Mutations in a minibinder designed against an Aeriscardovia nitroreductase family protein

The target is a nitroreductase family protein from Aeriscardovia sp., possibly a single domain of it.

Target sequence: MEDFEAQKEFLSLLRGRRSVYHLGKAEISDGDLESYLRNIFSSVPSAFNARAQRVLLLLGNQNLLFWKSLVPDILRGRREVNPEDEAMLEKRKGLCQSFCEGNGTILFFTDSSVADTLREDSVEYSSSIDRFMAQGDAMVEFAMWLGLSKIGLGASLQHFLGLQEAVKTAYDLDPSWKLDAQMPFGSIEKAPAPKDTSQAPEHFKVVK

Starting minibinder: GREGLAAAFLAAEDREVTLARISSYIYDFMQQNKDDPEKQELAREMFRGLRELWANIDSPDFEENVRAFAEKFIDQ

The predicted pose of the binder on its target:
């Protein structure tokens, strides 16, 4: 039955998408990656069709510069102000070393100027706009993650702190862009461990 | 001096390390001048220059390009 096979294919895609932290460089061209990710981005819905989400795609040497220089410098500056234990520092250094070896990194933003306009134009929904923006951010992030997984690439969703202002300066971004997350991606160099995907039955209730 | 900074960047004898040192210099400059809009704009221009150095990292003129960067942005 065609419907049963379509269900299996979609569920397989969802189950195959995992957090992958050990990256290498896949032999897909930067141009093909850009085109694919741009098409995914344009296909994601947004609240009020406002298209408040923004993306910066770093490929090749710019991905290398980002993880080998910019992020470590930011982490050093943050450590000087907000000390962290040595284990956490070593983990972050290891992540940067792996991520710089990948094909690229997607940086995800919300355009706060769009959010402000929506708040002003919709008295009824003004207190919900931040929630709608976060939902839009998550939809773009998950769509990109699924898309990368579909073509055999690994990725993870990262929330490195303190990046926003340095990133906006380094890449000439509009002041209104608010950084939400980062998604380094590349070839899968270490398979993720098997994962229990079961859910407690009570988490998904049905009323008839 | 500025001449010393360019020489210090190039002393690594590894082009990626040289560019990482320049990146760190720009970042430190940006952080030390957070409240100065003109210097924040200069930092943006320096990062743009750094991206050009990366794009031409394999150029036979790499060392000259680093020195020109230092003269333009560090020597004023």
């Amino acid at each position: 039955m065609e419907d049963f096979e379509a269900q299996k294919e979609f569920l397989s895609l969802l189950r195959g998408r995992r957090s992958v932290y050990h990256l290498g460089k896949a032999e897909i061209s930067d141009g093909d990656l850009e085109s694919y990710l741009r098409n995914i981005f344009s296909s994601v819905p947004s609240a009020f069709n406002a298209r408040a989400q923004r993306v910066l795609l770093l490929l090749g040497n710019q991905n290398l510069l980002f993880w080998k220089s910019l992020v470590p410098d930011i982490l050093r500056g943050r450590r000087e102000v907000n000390p962290e234990d040595e284990a956490m520092l070593e983990k972050r250094k290891g992540l940067c070393q792996s991520f710089c070896e990948g094909n690229g990194t997607i940086l995800f933003f919300t355009d706060s100027s769009v959010a402000d306009t929506l708040r002003e134009d919709s008295v009824e929904y003004s207190s919900s706009i931040d929630r709608f923006m976060a939902q839009g951010d998550a939809m773009v992030e998950f769509a990109m993650w699924l898309g990368l997984s579909k073509i055999g690439l690994g990725a993870s969703l990262q929330h490195f702190l303190g990046l926003q202002e340095a990133v906006k300066t380094a890449y000439d971004l509009d002041p209104s862009w608010k950084l939400d997350a980062q998604m380094p991606f590349g070839s899968i160099e270490k398979a993720p461990a098997p994962k229990d995907t079961s859910q407690a039955p009570e988490h998904f209730k049905v009323v008839k | 001096g500025r001449e010393g900074l360019a020489a210090a960047f190039l002393a690594a004898e590894d082009r990626e390390v040289t560019l990482a040192r320049i990146s760190s210099y720009i970042y430190d400059f940006m952080q030390q001048n957070k409240d100065d809009p003109e210097k924040q704009e200069l930092a943006r221009e320096m990062f743009r220059g750094l991206r050009e150095l990366w794009a031409n990292i394999d150029s036979p003129d790499f060392e000259e390009n680093v020195r020109a960067f230092a003269e333009k942005f560090i020597d004023q």

All structures and outcomes here were predicted by a model and, though plausible, have not been checked by experiment.

Arg51Leu ranked far worse than the starting design. In the binder's third helix, Arg51 had rested against the target's Gln62, hydrogen-bonded to the backbone of Ala170 and formed a salt bridge with Asp172. Leucine can make neither polar link, which probably explains why the model could not place this variant reliably.

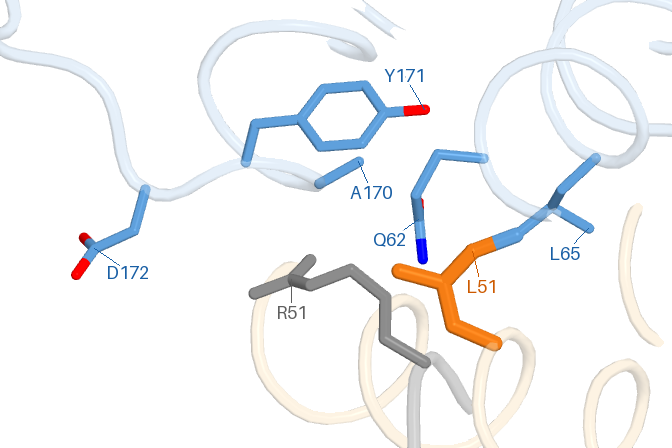
Arg51Leu near the target's Gln62, Ala170 and Asp172, with the old side chain in gray, the new one in orange and target residues in blue. Each close-up shows one of several predicted models, with close polar atoms joined by dashes; the text follows the consensus of the predictions, so the two can differ.

Phe47Trp, a turn earlier in that helix, ranked about the same. Phenylalanine lay against the target's Thr169 and Ala170; tryptophan kept both and reached Leu70, while the binder's Trp54 gained a backbone hydrogen bond to Asn61. The extra contacts brought no clear benefit, and Phe47 stayed.

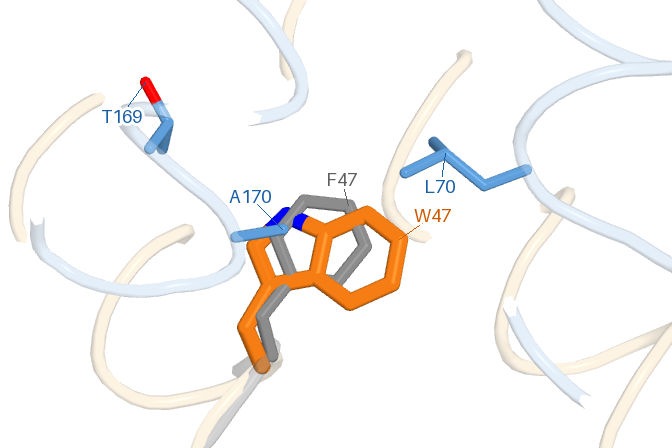
Phe47Trp with the target's Leu70, Thr169 and Ala170.

Arg44Glu gave a much poorer predicted binder, with no dependable docking arrangement. Arg44, also in the third helix, had leaned on the target's Thr169. Glutamate would put a negative charge near the target's Asp172, so repulsion is a likely cause.

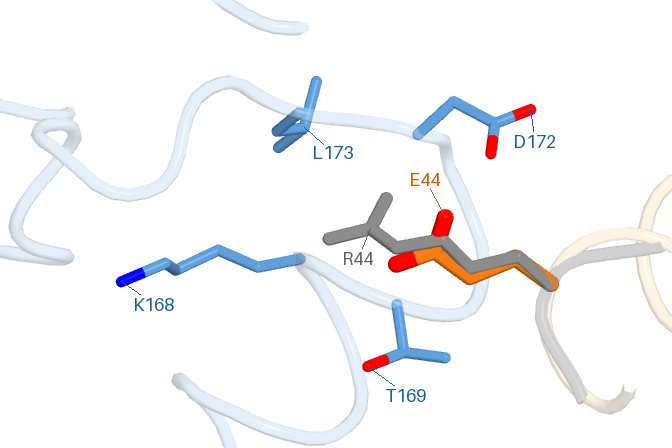
Arg44Glu laid onto the earlier pose, near the target's Thr169 and Asp172.

Arg51Lys ranked worse, and its placement was uncertain. Lysine keeps the positive charge but lacks arginine's reach and its broad, hydrogen-bonding guanidinium group. Charge alone apparently could not replace the links to the target's Ala170 and Asp172.

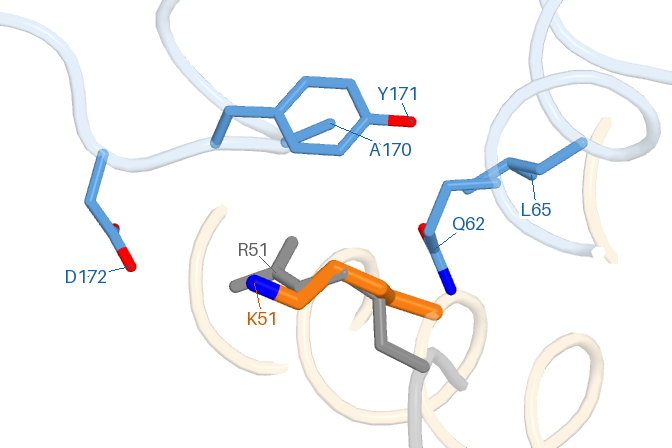
Arg51Lys with the target's Gln62, Ala170 and Asp172.

With Ser23Asp, in the second helix, the design ranked far worse and had no trustworthy bound structure. Serine had only grazed the target's Leu65, Ser69, Leu70 and Asp73. Aspartate would sit between leucines and beside another carboxylate, presumably a costly place for a negative charge.

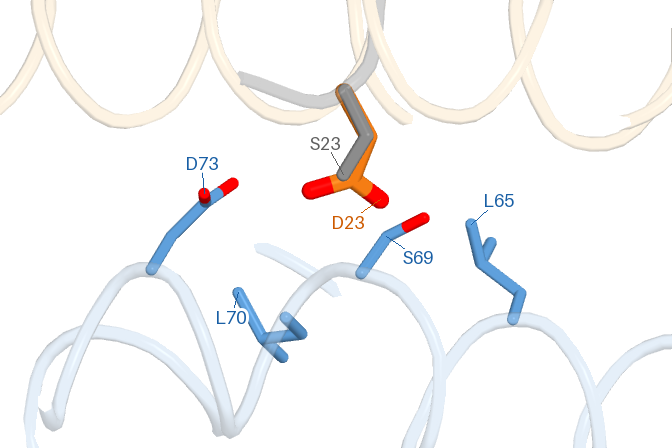
Ser23Asp laid onto the earlier pose, among the target's Leu65, Ser69, Leu70 and Asp73.

Arg44Ile ranked better and became the working design. Where arginine had contacted only the target's Thr169, isoleucine also met Asp172. Elsewhere, the binder's Ser23 gained a hydrogen bond to Asp73, Phe47 reached Leu70 and Arg51 gained a backbone hydrogen bond to Gln62, while Tyr27 lost contact with Ala166. The benefit may have come from this slight reseating of both helices.

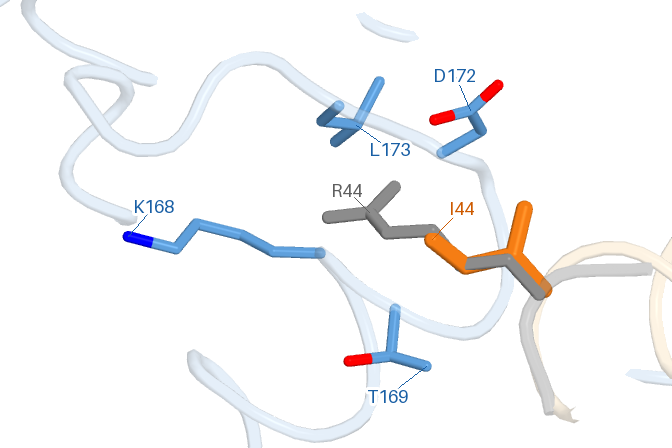
Arg44Ile beside the target's Thr169 and Asp172.

Glu16Leu was a far poorer predicted binder than this new working design. Glu16, in the second helix, had formed a salt bridge with the target's Lys68. Leucine cannot pair with that charge, and the model's failure to settle on a complex suggests the pairing mattered.

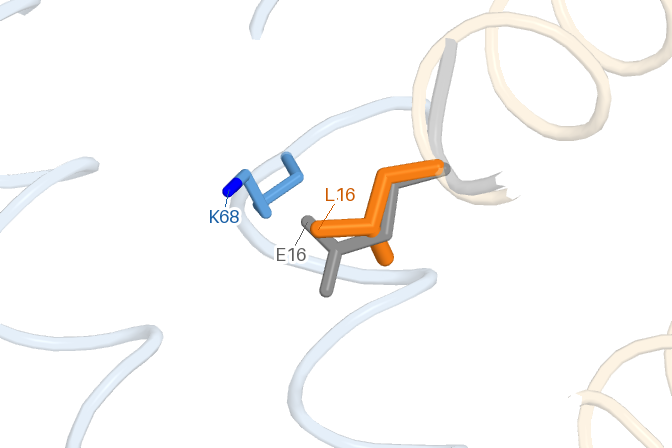
Glu16Leu laid onto the earlier pose, opposite the target's Lys68.

Phe47Leu also ranked far worse, leaving the binding mode unresolved. The phenyl ring had spanned the target's Leu70, Thr169 and Ala170. Leucine is hydrophobic too, but being smaller and branched, it probably could not cover the same surface.

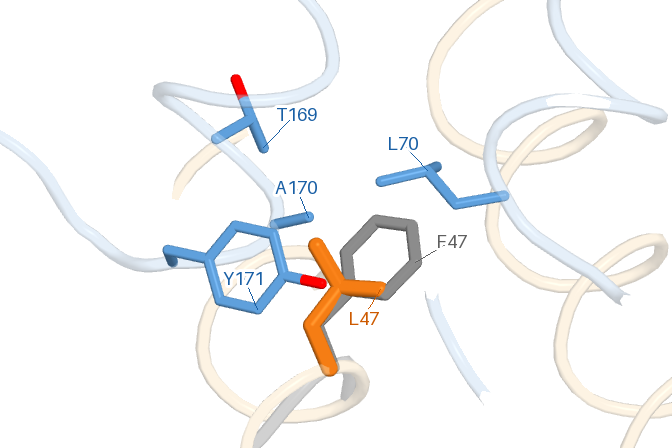
Phe47Leu laid onto the earlier pose, by the target's Leu70, Thr169 and Ala170.

Ala55Glu ranked much worse and could not be docked with any certainty. This third-helix alanine had only brushed the target's Asn61 and Gln62. A longer, charged side chain may have crowded them, though such faint contacts do not establish a cause.

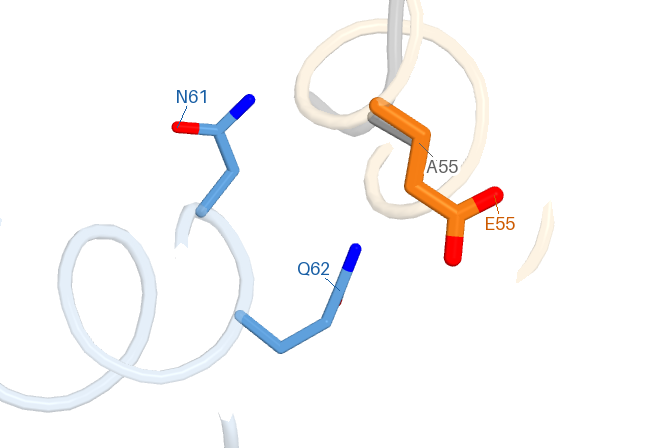
Ala55Glu laid onto the earlier pose, near the target's Asn61 and Gln62.

Arg51Asn produced a far poorer predicted binder whose position was unclear. In the working design, Arg51 no longer paired with the target's Asp172, but it lay along Gln62, Leu65 and Tyr171 and kept its hydrogen bonds to Gln62 and the Ala170 backbone. Asparagine is polar, yet likely too short to bridge these residues.

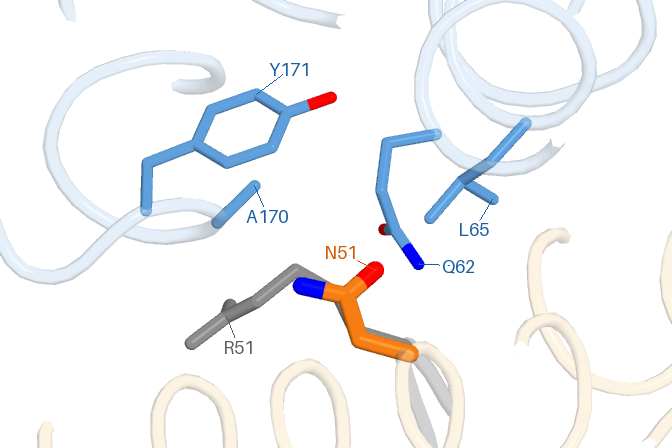
Arg51Asn laid onto the earlier pose, with the target's Gln62, Leu65, Ala170 and Tyr171.

Ala20Gln ranked better and was carried forward alongside Ile44. The second-helix alanine had scarcely reached the target's Ser69, whereas glutamine hydrogen-bonded to the backbone of Lys68. Its length and neutral amide seem to have turned a nearly idle position into a useful one.

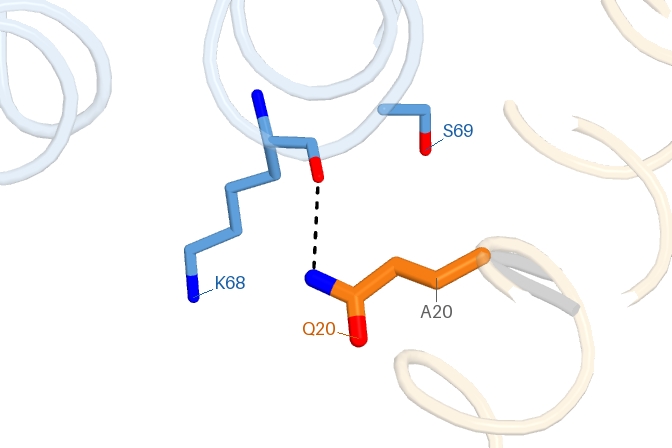
Ala20Gln beside the target's Lys68 and Ser69.

Retested in this working design, Arg51Leu again ranked far worse, without a reliable fit. Arginine had been touching the target's Leu65 and Tyr171 and hydrogen-bonding to Gln62 and Ala170. Leucine might supply some nonpolar contact, but its side chain has no donor for the Ala170 backbone.

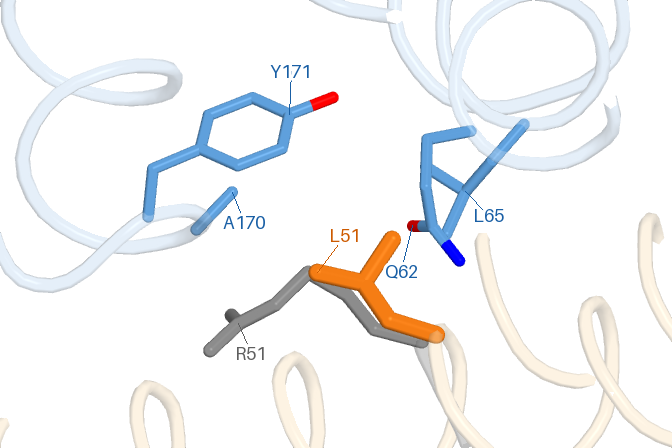
Arg51Leu laid onto the earlier pose, with the target's Gln62, Leu65, Ala170 and Tyr171.

Leu50Phe was a much poorer predicted binder, and the model found no convincing complex. Leu50, in the third helix, had nestled against the target's Leu65. Since both side chains are nonpolar, the likely problem was shape, with a rigid ring too bulky for the space.

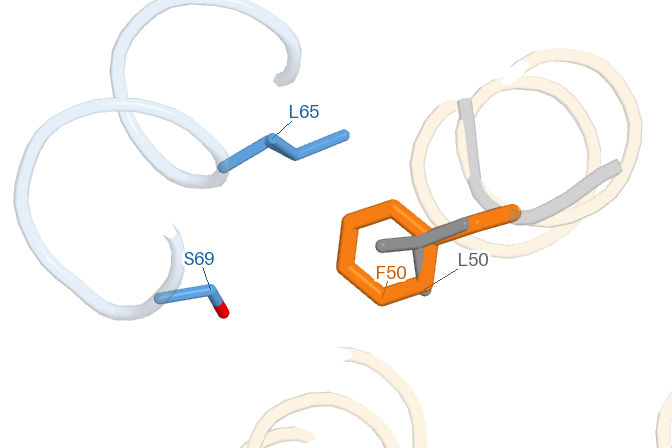
Leu50Phe laid onto the earlier pose, near the target's Leu65 and Ser69.

Trp54Arg ranked far worse, with its orientation on the target left in doubt. This third-helix tryptophan had covered the target's Leu64 and Leu65 and made a backbone hydrogen bond to Asn61. Arginine would replace an aromatic face with a flexible cation near the target's Lys68, probably a poor match for the two leucines.

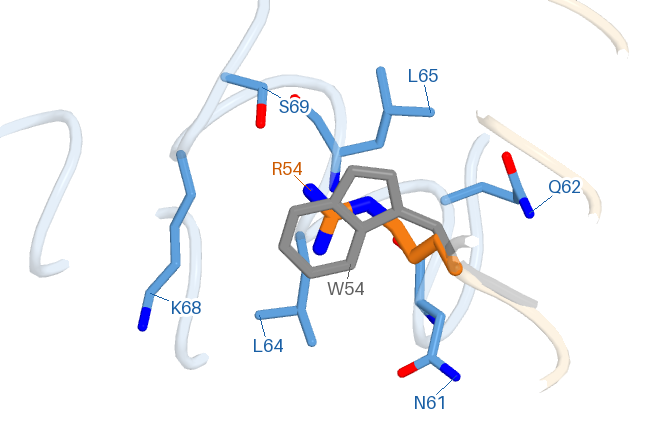
Trp54Arg laid onto the earlier pose, with the target's Asn61, Leu64, Leu65 and Lys68.

Phe47Ser ranked far worse as well and yielded no credible placement. A small polar serine would leave the target's Leu70, Thr169 and Ala170 largely uncovered, consistent with the earlier leucine result.

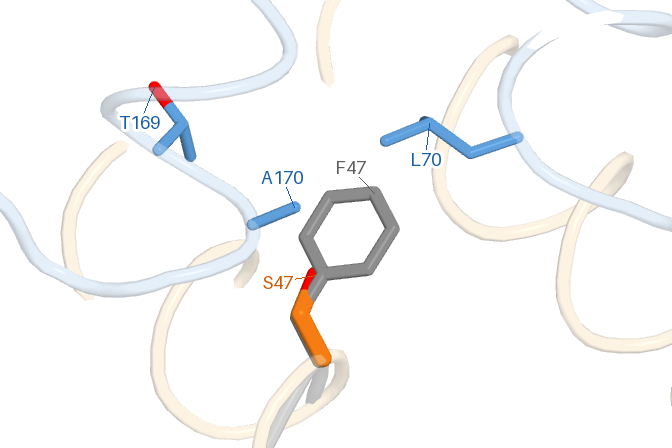
Phe47Ser laid onto the earlier pose, facing the target's Leu70, Thr169 and Ala170.

Ile44Lys left the ranking essentially unchanged, so isoleucine was retained. Lysine kept the contacts with the target's Thr169 and Asp172 and added a salt bridge to the latter. Its hydrocarbon stem may have stood in for isoleucine, while the charge pair added little, as is common near solvent.

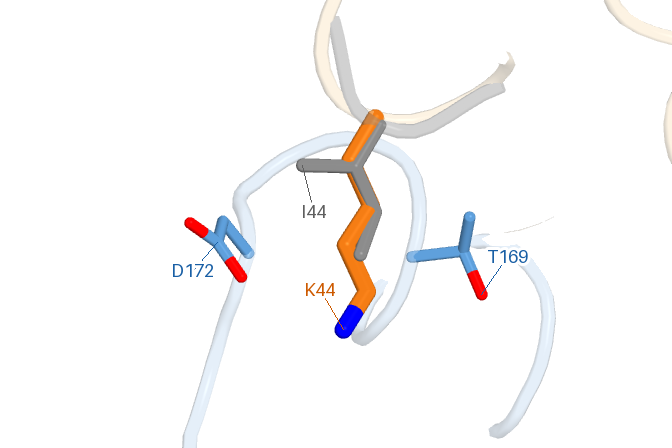
Ile44Lys with the target's Thr169 and Asp172.

Phe47Trp, neutral in the starting design, ranked worse in the working design. Both rings contacted the target's Leu70, Thr169 and Ala170, so the contacts do not explain the drop. With phenylalanine already reaching Leu70, the larger ring may have had nothing left to offer.

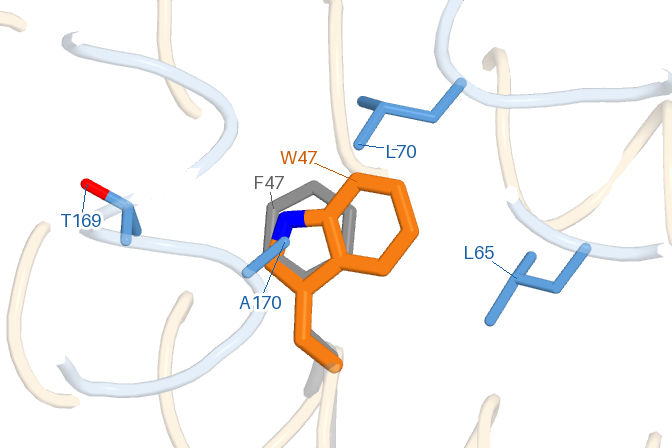
Phe47Trp with the target's Leu65, Leu70, Thr169 and Ala170.

Trp54Tyr was a better predicted binder and was kept. Tyrosine preserved the backbone hydrogen bond to the target's Asn61 and the contacts with Leu64 and Leu65, and it also touched and hydrogen-bonded to Ser69. The binder's Glu16 lost some packing against Lys68 but kept its salt bridge. An aromatic ring tipped with a hydroxyl appears to suit this mixed surface.

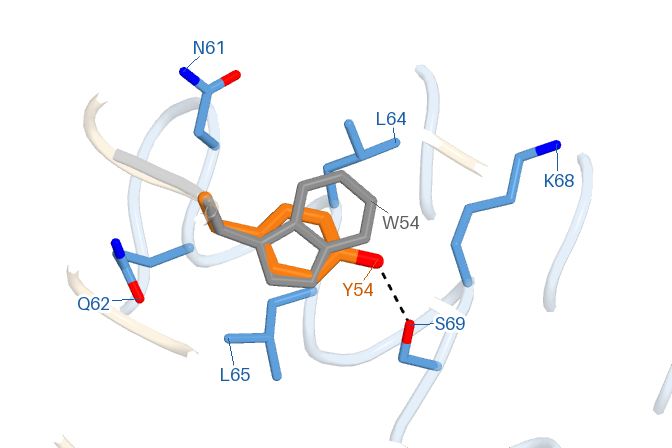
Trp54Tyr with the target's Asn61, Leu64, Leu65 and Ser69.

The best design overall was therefore Ala20Gln/Arg44Ile/Trp54Tyr, which ranked far better than the start and had a confidently modelled interface.

Final sequence: GREGLAAAFLAAEDREVTLQRISSYIYDFMQQNKDDPEKQELAIEMFRGLRELYANIDSPDFEENVRAFAEKFIDQ

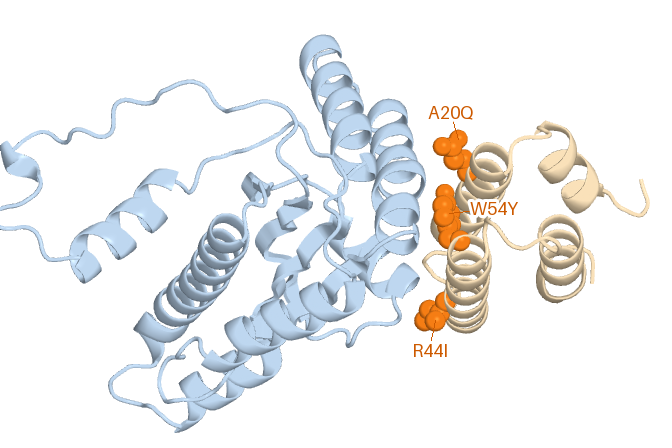
The final complex, with the target in pale blue, the binder in pale orange and the mutated side chains as orange spheres.

For this target, the predictions favor a third helix with closely fitted nonpolar side chains: Phe47 over the target's Leu70, Thr169 and Ala170, Leu50 against Leu65, and Tyr54 across Leu64 and Leu65 with a hydrogen bond to Ser69. They favor arginine at binder position 51, long enough to lie along Leu65 and Tyr171 and bond to the Ala170 backbone, and either isoleucine or lysine at 44.

On the second helix, they favor polar partners: Glu16 for the target's Lys68, Gln20 for that residue's backbone, and Ser23 for Asp73. The binder's Ser24, Tyr27, Asp28, Met30 and Arg48 also contributed contacts, including salt bridges from Asp28 to the target's Arg76 and from Arg48 to Asp172, but were never varied. The models argue against acidic residues at binder positions 23, 44 and 55, leucine at 16, smaller or larger side chains at 47, extra bulk at 50, shorter replacements for Arg51, and arginine at 54.